# A nanobody against a Thermodesulfobacteriota response regulator

The starting design is a 114-residue nanobody that sits against a mostly helical face of its target, a DNA-binding response regulator from Thermodesulfobacteriota. Every structure here is computed, and every effect on binding comes from a prediction model's assessment of the interface, not from measurement.

Target sequence: MIRIIIVDDHPIFRMGMKELLNQERDFSVCGLAEDIAGARIALAKHKPDVALVDISLSKENGLDLVKEIASHHKNIAVLVLSLHDESVWAERAIRAGAKGYVMKKQASASVITAVRNIMDGKIHLSPEIASILHDKLESGNN

Starting nanobody: QVQLQESGGGLVQAGGSLRLSCAASGSVSENDYMGWYRQAPGKQREFVAISHLDEKFVAGSVKGRFTISRDNAKNTVYLQMNSLEPEDTAVYYCNVANDEDRYWGQGTQVTVSA

Computed backbone of the complex, before any changes:
């Protein structure tokens, strides 16, 4: 059973994602939060395998939560969901410790695959962005 | 308590359209989630779509073909189903949910023939 929490301040998206993910027999959305404070409570209470984190949380920087999870909850894989363009934000998310990035407009079609990829130890990005990040990391000290 | 009455189901040929309606009575708030699920014979109940206030979310399997809408004045939720396929054959259930409770309708049969 892959245990998932969702951190998103948009109610319909949070609930819709929960309903969609719970259709998978091996997934369980065990907690919901709408801000960083709520996320910390859910992380401690549920100890999930995956955290879906919206980095465009109202007046908070969701990348701070990504960094926190990556540093203090190393067994939890972070998938970033965002309204922001992947070409602009994916590198920041990965460098903060996320294991994947999905744009919210595509999430209902791709989030299940994204969760399976990051649980298999892969980084989930679009092929174009994955290639760009690979080139930047291979070239070193840019 | 909330009571839900679905209507609009029936038999339709592949490629056709149906519009389901679900009227809710009782203590229903604009802040309650209203949505649609379906269950094919021998399968688990499957999420289709939900609405909350003026926002909506549709499952990826039916995105682009199904549209959910809601009339809060009538406490009614609709499911417009286009480009129907035999795999859409199921009993469709209306649902109202909030933090404490979840209510289900009796369901309406949708049958899509090849």
């Amino acid at each position: 059973m892959i245990r998932i929490i969702i951190v998103d301040d948009h109610p319909i998206f949070r609930m819709g994602m929960k309903e969609l993910l719970n259709q998978e027999r091996d997934f369980s959305v065990c907690g919901l939060a709408e801000d960083i404070a709520g996320a910390r409570i859910a992380l401690a209470k549920h100890k999930p395998d995956v955290a879906l984190v919206d980095i465009s949380l109202s007046k908070e920087n969701g990348l701070d939560l990504v960094k926190e999870i990556a540093s203090h909850h190393k067994n939890i894989a972070v998938l970033v969901l965002s309204l922001h363009d992947e070409s602009v934000w994916a590198e920041r998310a990965i460098r903060a410790g996320a294991k994947g990035y999905v744009m919210k407009k595509q999430a209902s079609a791709s989030v299940i695959t994204a969760v399976r990829n990051i649980m298999d130890g892969k980084i989930h990005l679009s092929p174009e962005i994955a290639s760009i990040l690979h080139d930047k990391l291979e070239s070193g000290n840019n | 308590q909330v009571q839900l009455q679905e209507s609009g189901g029936g038999l339709v040929q592949a490629g056709g359209s149906l519009r389901l309606s679900c009227a809710a009575s009782g203590s229903v708030s604009e802040n309650d989630y209203m949505g649609w699920y379906r269950q094919a014979p021998g399968k688990q109940r499957e999420f289709v779509a939900i609405s909350h206030l003026d926002e909506k979310f549709v499952a990826g399997s039916v995105k682009g073909r199904f549209t959910i809408s809601r009339d809060n004045a009538k406490n009614t939720v609709y499911l417009q189903m286009n480009s129907l396929e035999p795999e859409d054959t199921a009993v469709y259930y209306c649902n109202v949910a909030n933090d404490e409770d979840r209510y289900w309708g009796q369901g309406t049969q949708v049958t899509v023939s090849a």

Numbering is sequential along each chain and follows no antibody scheme. The nanobody's Y33, in CDR1, and I50, in CDR2, lie against target I12 and M15. Also in CDR2, E55 rests on target I12 and hydrogen-bonds to H10, while F57 covers target F13, G16, M17 and S108.

Target E19 takes a hydrogen bond from framework Y37 and a salt bridge from R102 in CDR3. Framework F47 lies over target E19 and Q23, hydrogen-bonding to the latter through its backbone. The nanobody's Q44 and K63 hydrogen-bond to target R25 and the backbone of K105, respectively.

Each mutant is built on the best design so far, the incumbent, and compared with it.

## Along CDR2

The first mutant has V to Y at position 58, where the valine grazes target S108, and E to D at position 100, a CDR3 residue with no lasting contact. By the model, it is about as likely to bind as the start, which remains the incumbent. Y58 hydrogen-bonds to S108 through its backbone, which needs no particular side chain, and D100 stays unengaged.

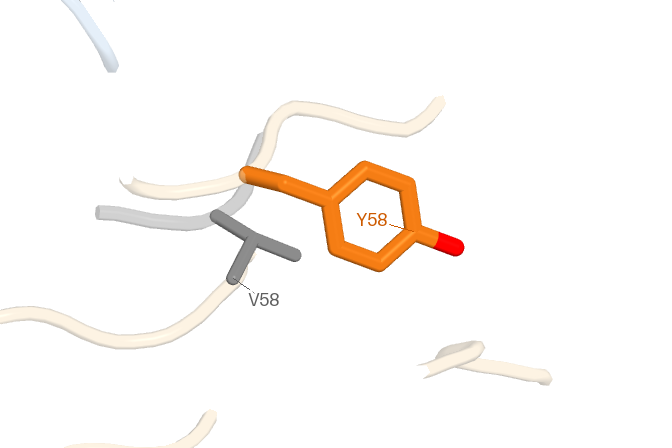
V to Y at position 58, with no target residue close enough to draw; close-ups show old side chains in gray, new ones in orange and target residues in blue. Throughout, dashed lines are the polar contacts of just the one model drawn; the text counts only contacts that most of the models share.

Next is H to R at position 52, where the histidine just reaches target I12. The model finds this mutant far more likely to bind, and it becomes the incumbent. R52 only brushes P11 and I12. Its longer reach may help, but such light contacts do not explain so large a gain.

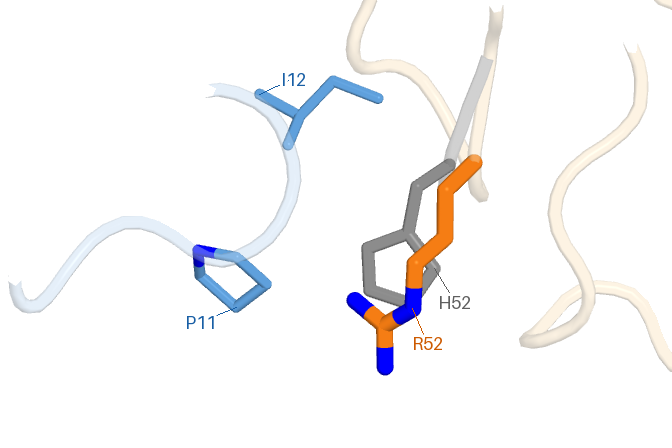
H to R at position 52, beside target P11 and I12.

I to V at position 50 comes with E to S at position 55. In the incumbent, I50 lies against target I12, M15 and G16, and E55 against I12. Binding becomes much less likely in the model, so neither is kept. Both new residues hold I12, but V50 loses M15 and G16. The missing methyl group plausibly leaves a gap in the hydrophobic packing, though losing the charge at 55 could also matter.

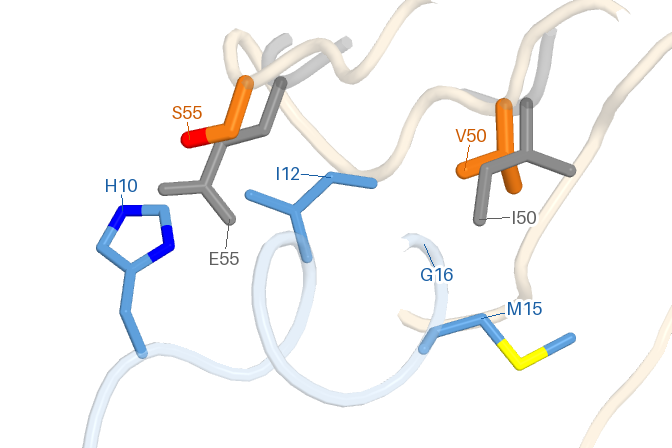
I to V at position 50 and E to S at position 55, with target H10, I12, M15 and G16.

Another mutant combines E to D at position 55, still resting on target I12, with A to N at position 59, which skims S108. It is more likely to bind, by the model, and both mutations carry forward. D55 keeps the charge and the I12 contact, N59 extends lightly to L20 and Q23, and the nanobody's R52 now settles against P11. A snugger CDR2 is a reasonable inference, with either mutation possibly responsible.

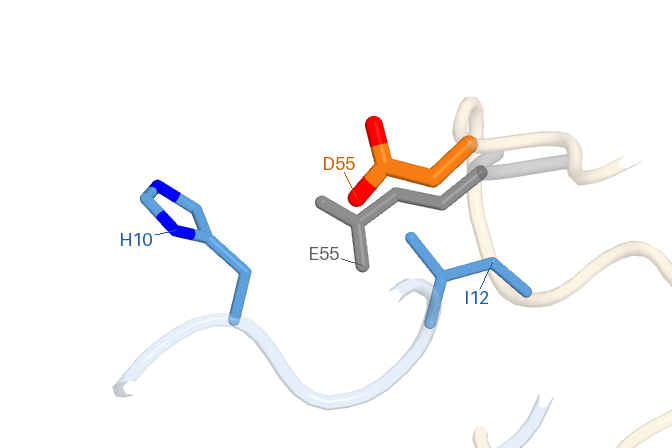
E to D at position 55, near target H10 and I12.

Then come S to G at position 51 and N to L at position 59. The serine has a glancing contact with target I12, the asparagine with L20, Q23 and S108. The model rates the pair far less likely to bind, and the incumbent stands. The new residues keep those light contacts, but their neighbours change: F57 gains target L20, F47 loses it, and I50 loses M15 and G16. A flexible glycine or a nonpolar leucine may have shifted how the loop sits.

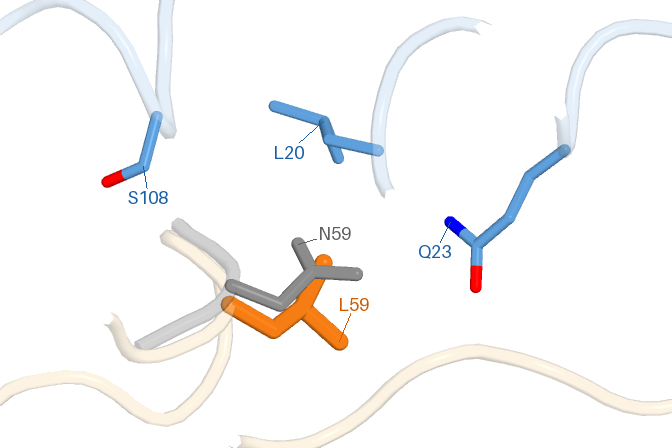
N to L at position 59, with target L20, Q23 and S108.

## Position 33 and other interface sites

The next mutant has Y to E at position 33 and F to G at position 57. Y33 covers target I12 and M15 and hydrogen-bonds to the backbone of P11; F57 spans F13, G16, M17 and S108. Predicted binding is far less likely, and both are dropped. The model cannot place this nanobody with confidence, so there are no new contacts to read. Removing both rings and bringing a charge to a nonpolar patch probably leaves too little to anchor it.

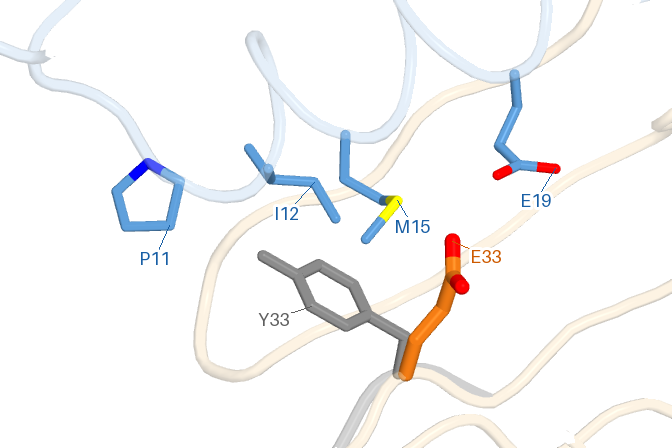
Y to E at position 33, laid onto the earlier design's pose, with target P11, I12, M15 and E19.

Y to H at position 33 changes the same ring over target P11, I12 and M15. It accompanies V to N at position 58, whose backbone hydrogen-bonds to S108 in the incumbent. This mutant is much less likely to bind, according to the model, and is set aside. N58 preserves the backbone bond, but H33 holds only M15, and F47 loses target L20. The smaller, more polar ring seems a poor cover for this patch, although N58 may share the cost.

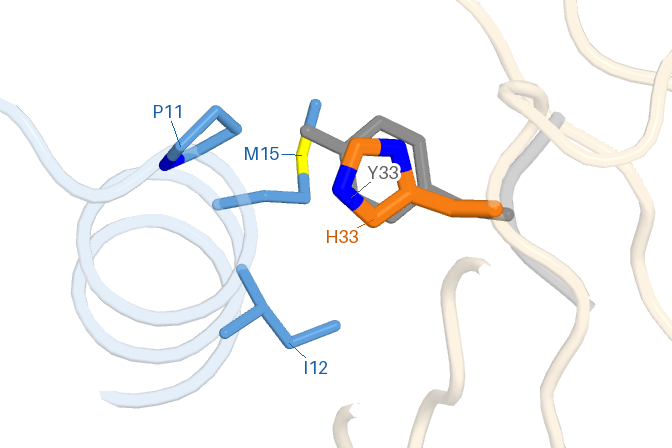
Y to H at position 33, facing target P11, I12 and M15.

Y to I at position 33 is tried with N to L at position 59, replacing the residues over target P11, I12 and M15 and beside L20, Q23 and S108. The modelled chance of binding falls sharply, leaving the incumbent in place. I33 retains I12 and M15 but not the P11 hydrogen bond, L59 keeps the light contacts, and F47 again loses L20. A branched side chain may fit less well than a flat ring, but L59 also appeared in an earlier large loss.

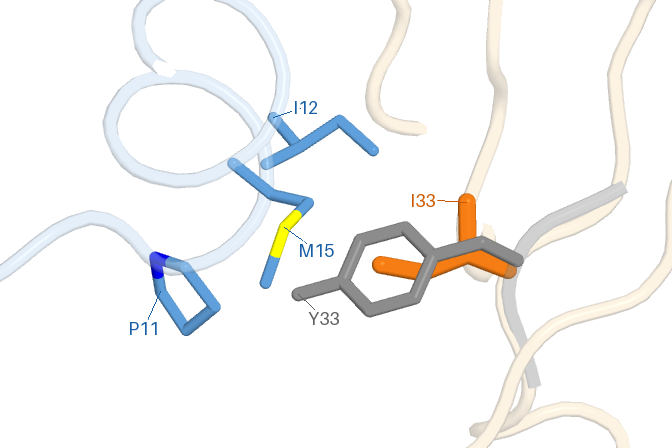
Y to I at position 33, with target P11, I12 and M15.

V to Y at position 58 returns, now with N to A at position 59. V58 has its backbone bond to target S108, and N59 brushes L20, Q23 and S108. By the model, the mutant is less likely to bind, and it is not kept. Y58 retains the bond, while A59 reaches only S108. D55 gains a hydrogen bond to target H10, but F47 loses L20 and framework G60 loses its backbone-to-backbone bond with S108. Since Y58 was tolerated earlier, removing the asparagine is the likelier cause.

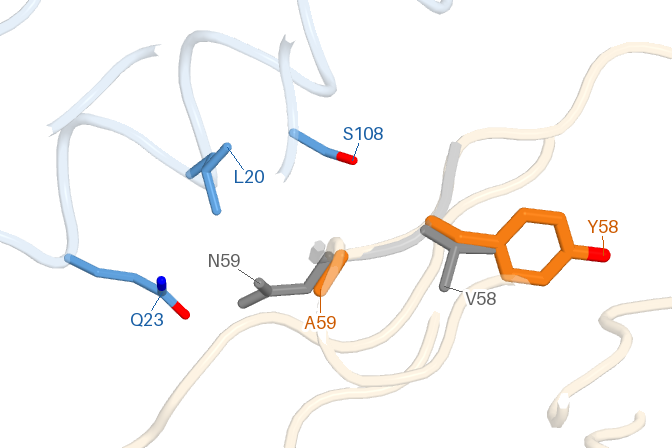
V to Y at position 58 and N to A at position 59, near target L20, Q23 and S108.

Y to F at position 33 is paired with A to F at position 97. The tyrosine contacts target P11, I12 and M15, while the CDR3 alanine has no steady partner. The model judges this mutant more likely to bind, making it the incumbent. F33 gives up the hydrogen bond and lies against P11 as well as I12 and M15. F97 adds packing on M15 and E19. The hydroxyl appears dispensable, and wider nonpolar coverage probably helps, though the two contributions cannot be separated.

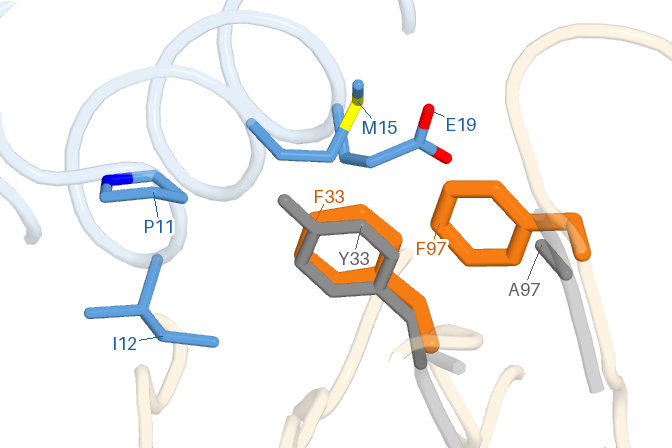
Y to F at position 33 and A to F at position 97, with target P11, I12, M15 and E19.

## CDR3 and target E19

F to M at position 33 comes with R to Y at position 102. F33 covers target P11, I12 and M15, and R102 forms the salt bridge to E19. Binding is far less likely in the model, and neither mutation stays. M33 keeps the same partners and Y102 both hydrogen-bonds to and lies against E19, yet R52 loses P11 and F97 loses E19. A neutral hydrogen bond may be a poor substitute for a charge pair, and a flexible methionine for a ring.

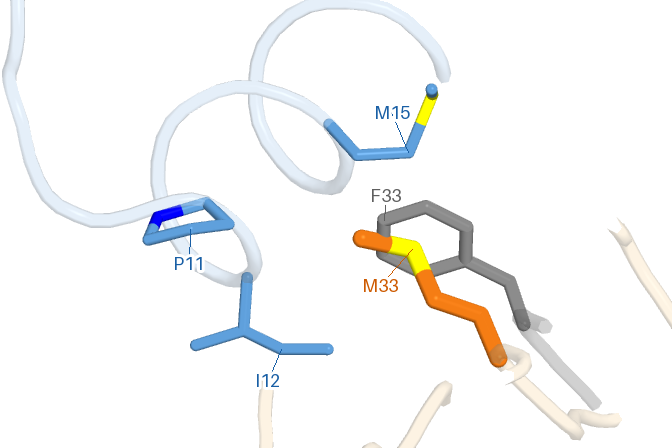
F to M at position 33, against target P11, I12 and M15.

K to L at position 56, where the CDR2 lysine grazes target I12, is combined with R to G at position 102, the partner of E19. The model makes this mutant much less likely to bind, so the incumbent holds. The nanobody adopts a different pose, with L56 making no lasting contact and G102 just reaching target H10. The salt bridge may help fix the orientation, though the mutant also sheds the lysine's charge.

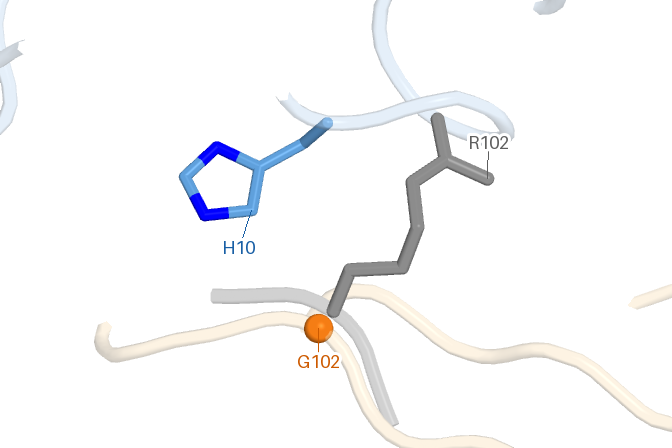
R to G at position 102, with the old binder laid onto the new pose and target H10 drawn.

## Around position 57 and target G16

F to I at position 57 is made alone, replacing the ring that now spans target I12, F13, G16, M17 and S108. The mutant is less likely to bind, by the model, and is dropped. I57 keeps only I12 and G16. With no side chain, G16 leaves a shallow stretch of helix surface, which a flat ring presumably covers better than a branched residue can.

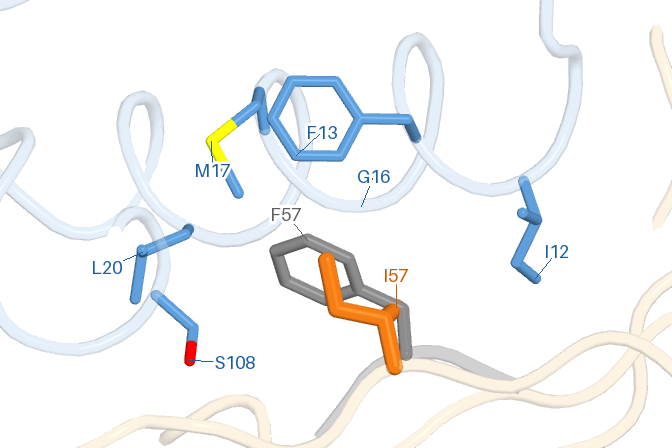
F to I at position 57, with target I12, F13, G16, M17, L20 and S108.

F to W at position 57 is joined by F to M at position 33, changing the rings over the target's G16 patch and over P11, I12 and M15. The predicted likelihood of binding drops steeply, and the incumbent remains. M33 keeps its partners. W57 holds F13, G16, M17 and S108 but loses I12, and G60 loses a backbone hydrogen bond to S108. The larger ring may nudge the neighbouring backbone aside, but M33 is now common to two large losses.

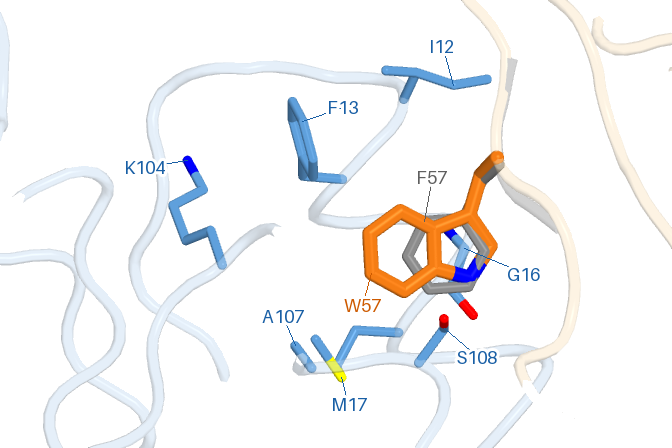
F to W at position 57, among target I12, F13, G16, M17, K104, A107 and S108.

The following mutant has F to Y at position 57, on the same target patch, and N to Y at position 59, which lightly meets L20, Q23 and S108. It is far less likely to bind in the model's view, and is not retained. Y57 loses I12 but hydrogen-bonds to the S108 backbone, and Y59 lies against L20. Meanwhile Q44 loses its bond to target R25, R52 loses P11, and G60 loses its backbone-to-backbone bond with S108. The added bulk seems to buy local contacts at the expense of the overall fit.

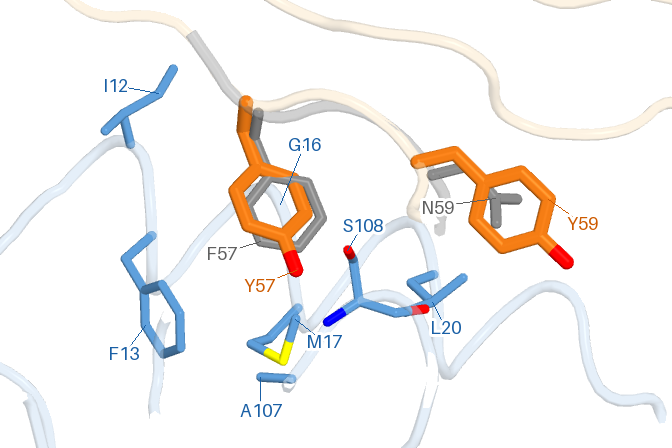
F to Y at position 57 and N to Y at position 59, with target I12, F13, G16, M17, L20, A107 and S108.

F to G at position 33 and I to K at position 50 replace the residues that together cover target P11, I12, M15 and G16. The model considers binding much less likely, and both are discarded. No reliable pose emerges. Deleting a ring and putting a charge beside it probably ruins the match to this hydrophobic surface.

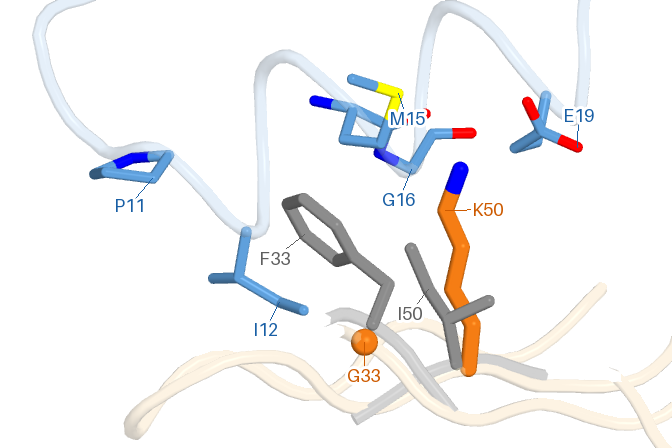
I to K at position 50 and F to G at position 33, laid onto the earlier design's pose, with target P11, I12, M15, G16 and E19.

I to T at position 50, over target I12, M15 and G16, is combined with F to I at position 57, over I12, F13, G16, M17 and S108. This mutant is far less likely to bind, by the model, and the incumbent is unchanged. T50 only grazes I12, I57 keeps just I12 and G16, and G60 loses a backbone bond to S108. The loss exceeds that with I57 alone, suggesting that the smaller, polar threonine has a cost of its own.

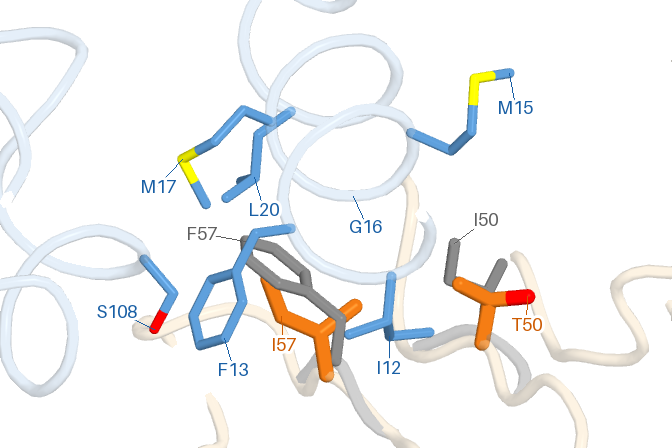
F to I at position 57 and I to T at position 50, with target I12, F13, M15, G16, M17, L20 and S108.

F to L at position 57 comes with N to K at position 59, changing the ring over target G16 and the light contact with L20, Q23 and S108. Modelled binding is much less likely, and neither is adopted. L57 keeps F13, G16 and M17 but loses I12 and S108. K59 lies against L20, and G60 again loses a backbone bond to S108. Reduced coverage at 57 and a long, charged side chain at 59 could each contribute.

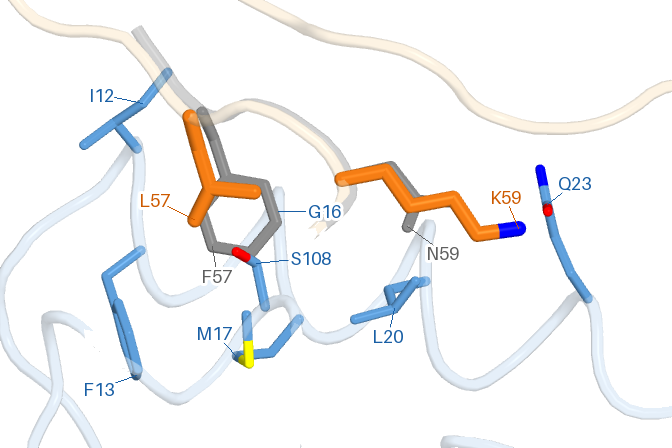
F to L at position 57 and N to K at position 59, with target I12, F13, G16, M17, L20, Q23 and S108.

## The complex as a whole

The best design carries H to R at position 52, E to D at position 55, A to N at position 59, Y to F at position 33 and A to F at position 97. By the model, it is far more likely to bind than the start, and its interface is predicted with confidence.

Final nanobody: QVQLQESGGGLVQAGGSLRLSCAASGSVSENDFMGWYRQAPGKQREFVAISRLDDKFVNGSVKGRFTISRDNAKNTVYLQMNSLEPEDTAVYYCNVFNDEDRYWGQGTQVTVSA

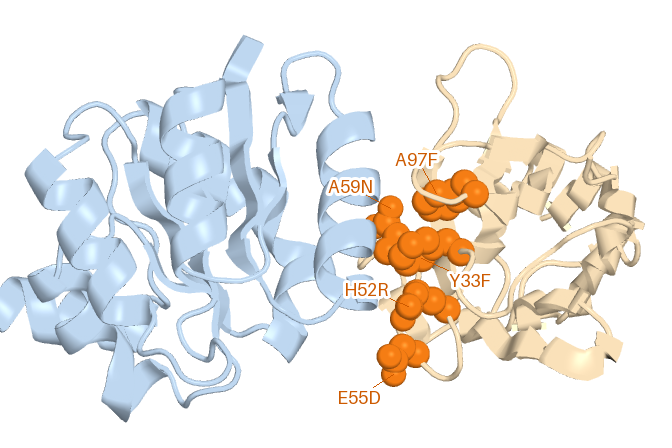
The whole final complex, with the target in pale blue, the nanobody in pale orange and side chains that differ from the start as orange spheres.

## What this target wants

The predictions favor close nonpolar coverage of the target helix from P11 to L20. On the nanobody, that means phenylalanine at 33 over P11, I12 and M15, isoleucine at 50 over I12, M15 and G16, and phenylalanine at 57 across the G16 patch. Phenylalanine at 97 extends the cover to M15 and E19, though its gain is shared with F33.

Around this core, they favor arginine at 52 beside target P11, aspartate at 55 against I12, a modest polar asparagine at 59, and arginine at 102 to pair with E19. The best design also keeps framework Y37, Q44, F47 and K63 on target E19, R25, Q23 and K105, respectively, and backbone bonds from positions 58 and 60 to S108.

The predictions argue against small or charged residues at 33, 50 and 57, any replacement tried for F57, bulky residues at 59, and giving up the salt bridge. Most of these warnings come from paired mutations, so blame on any one residue is tentative.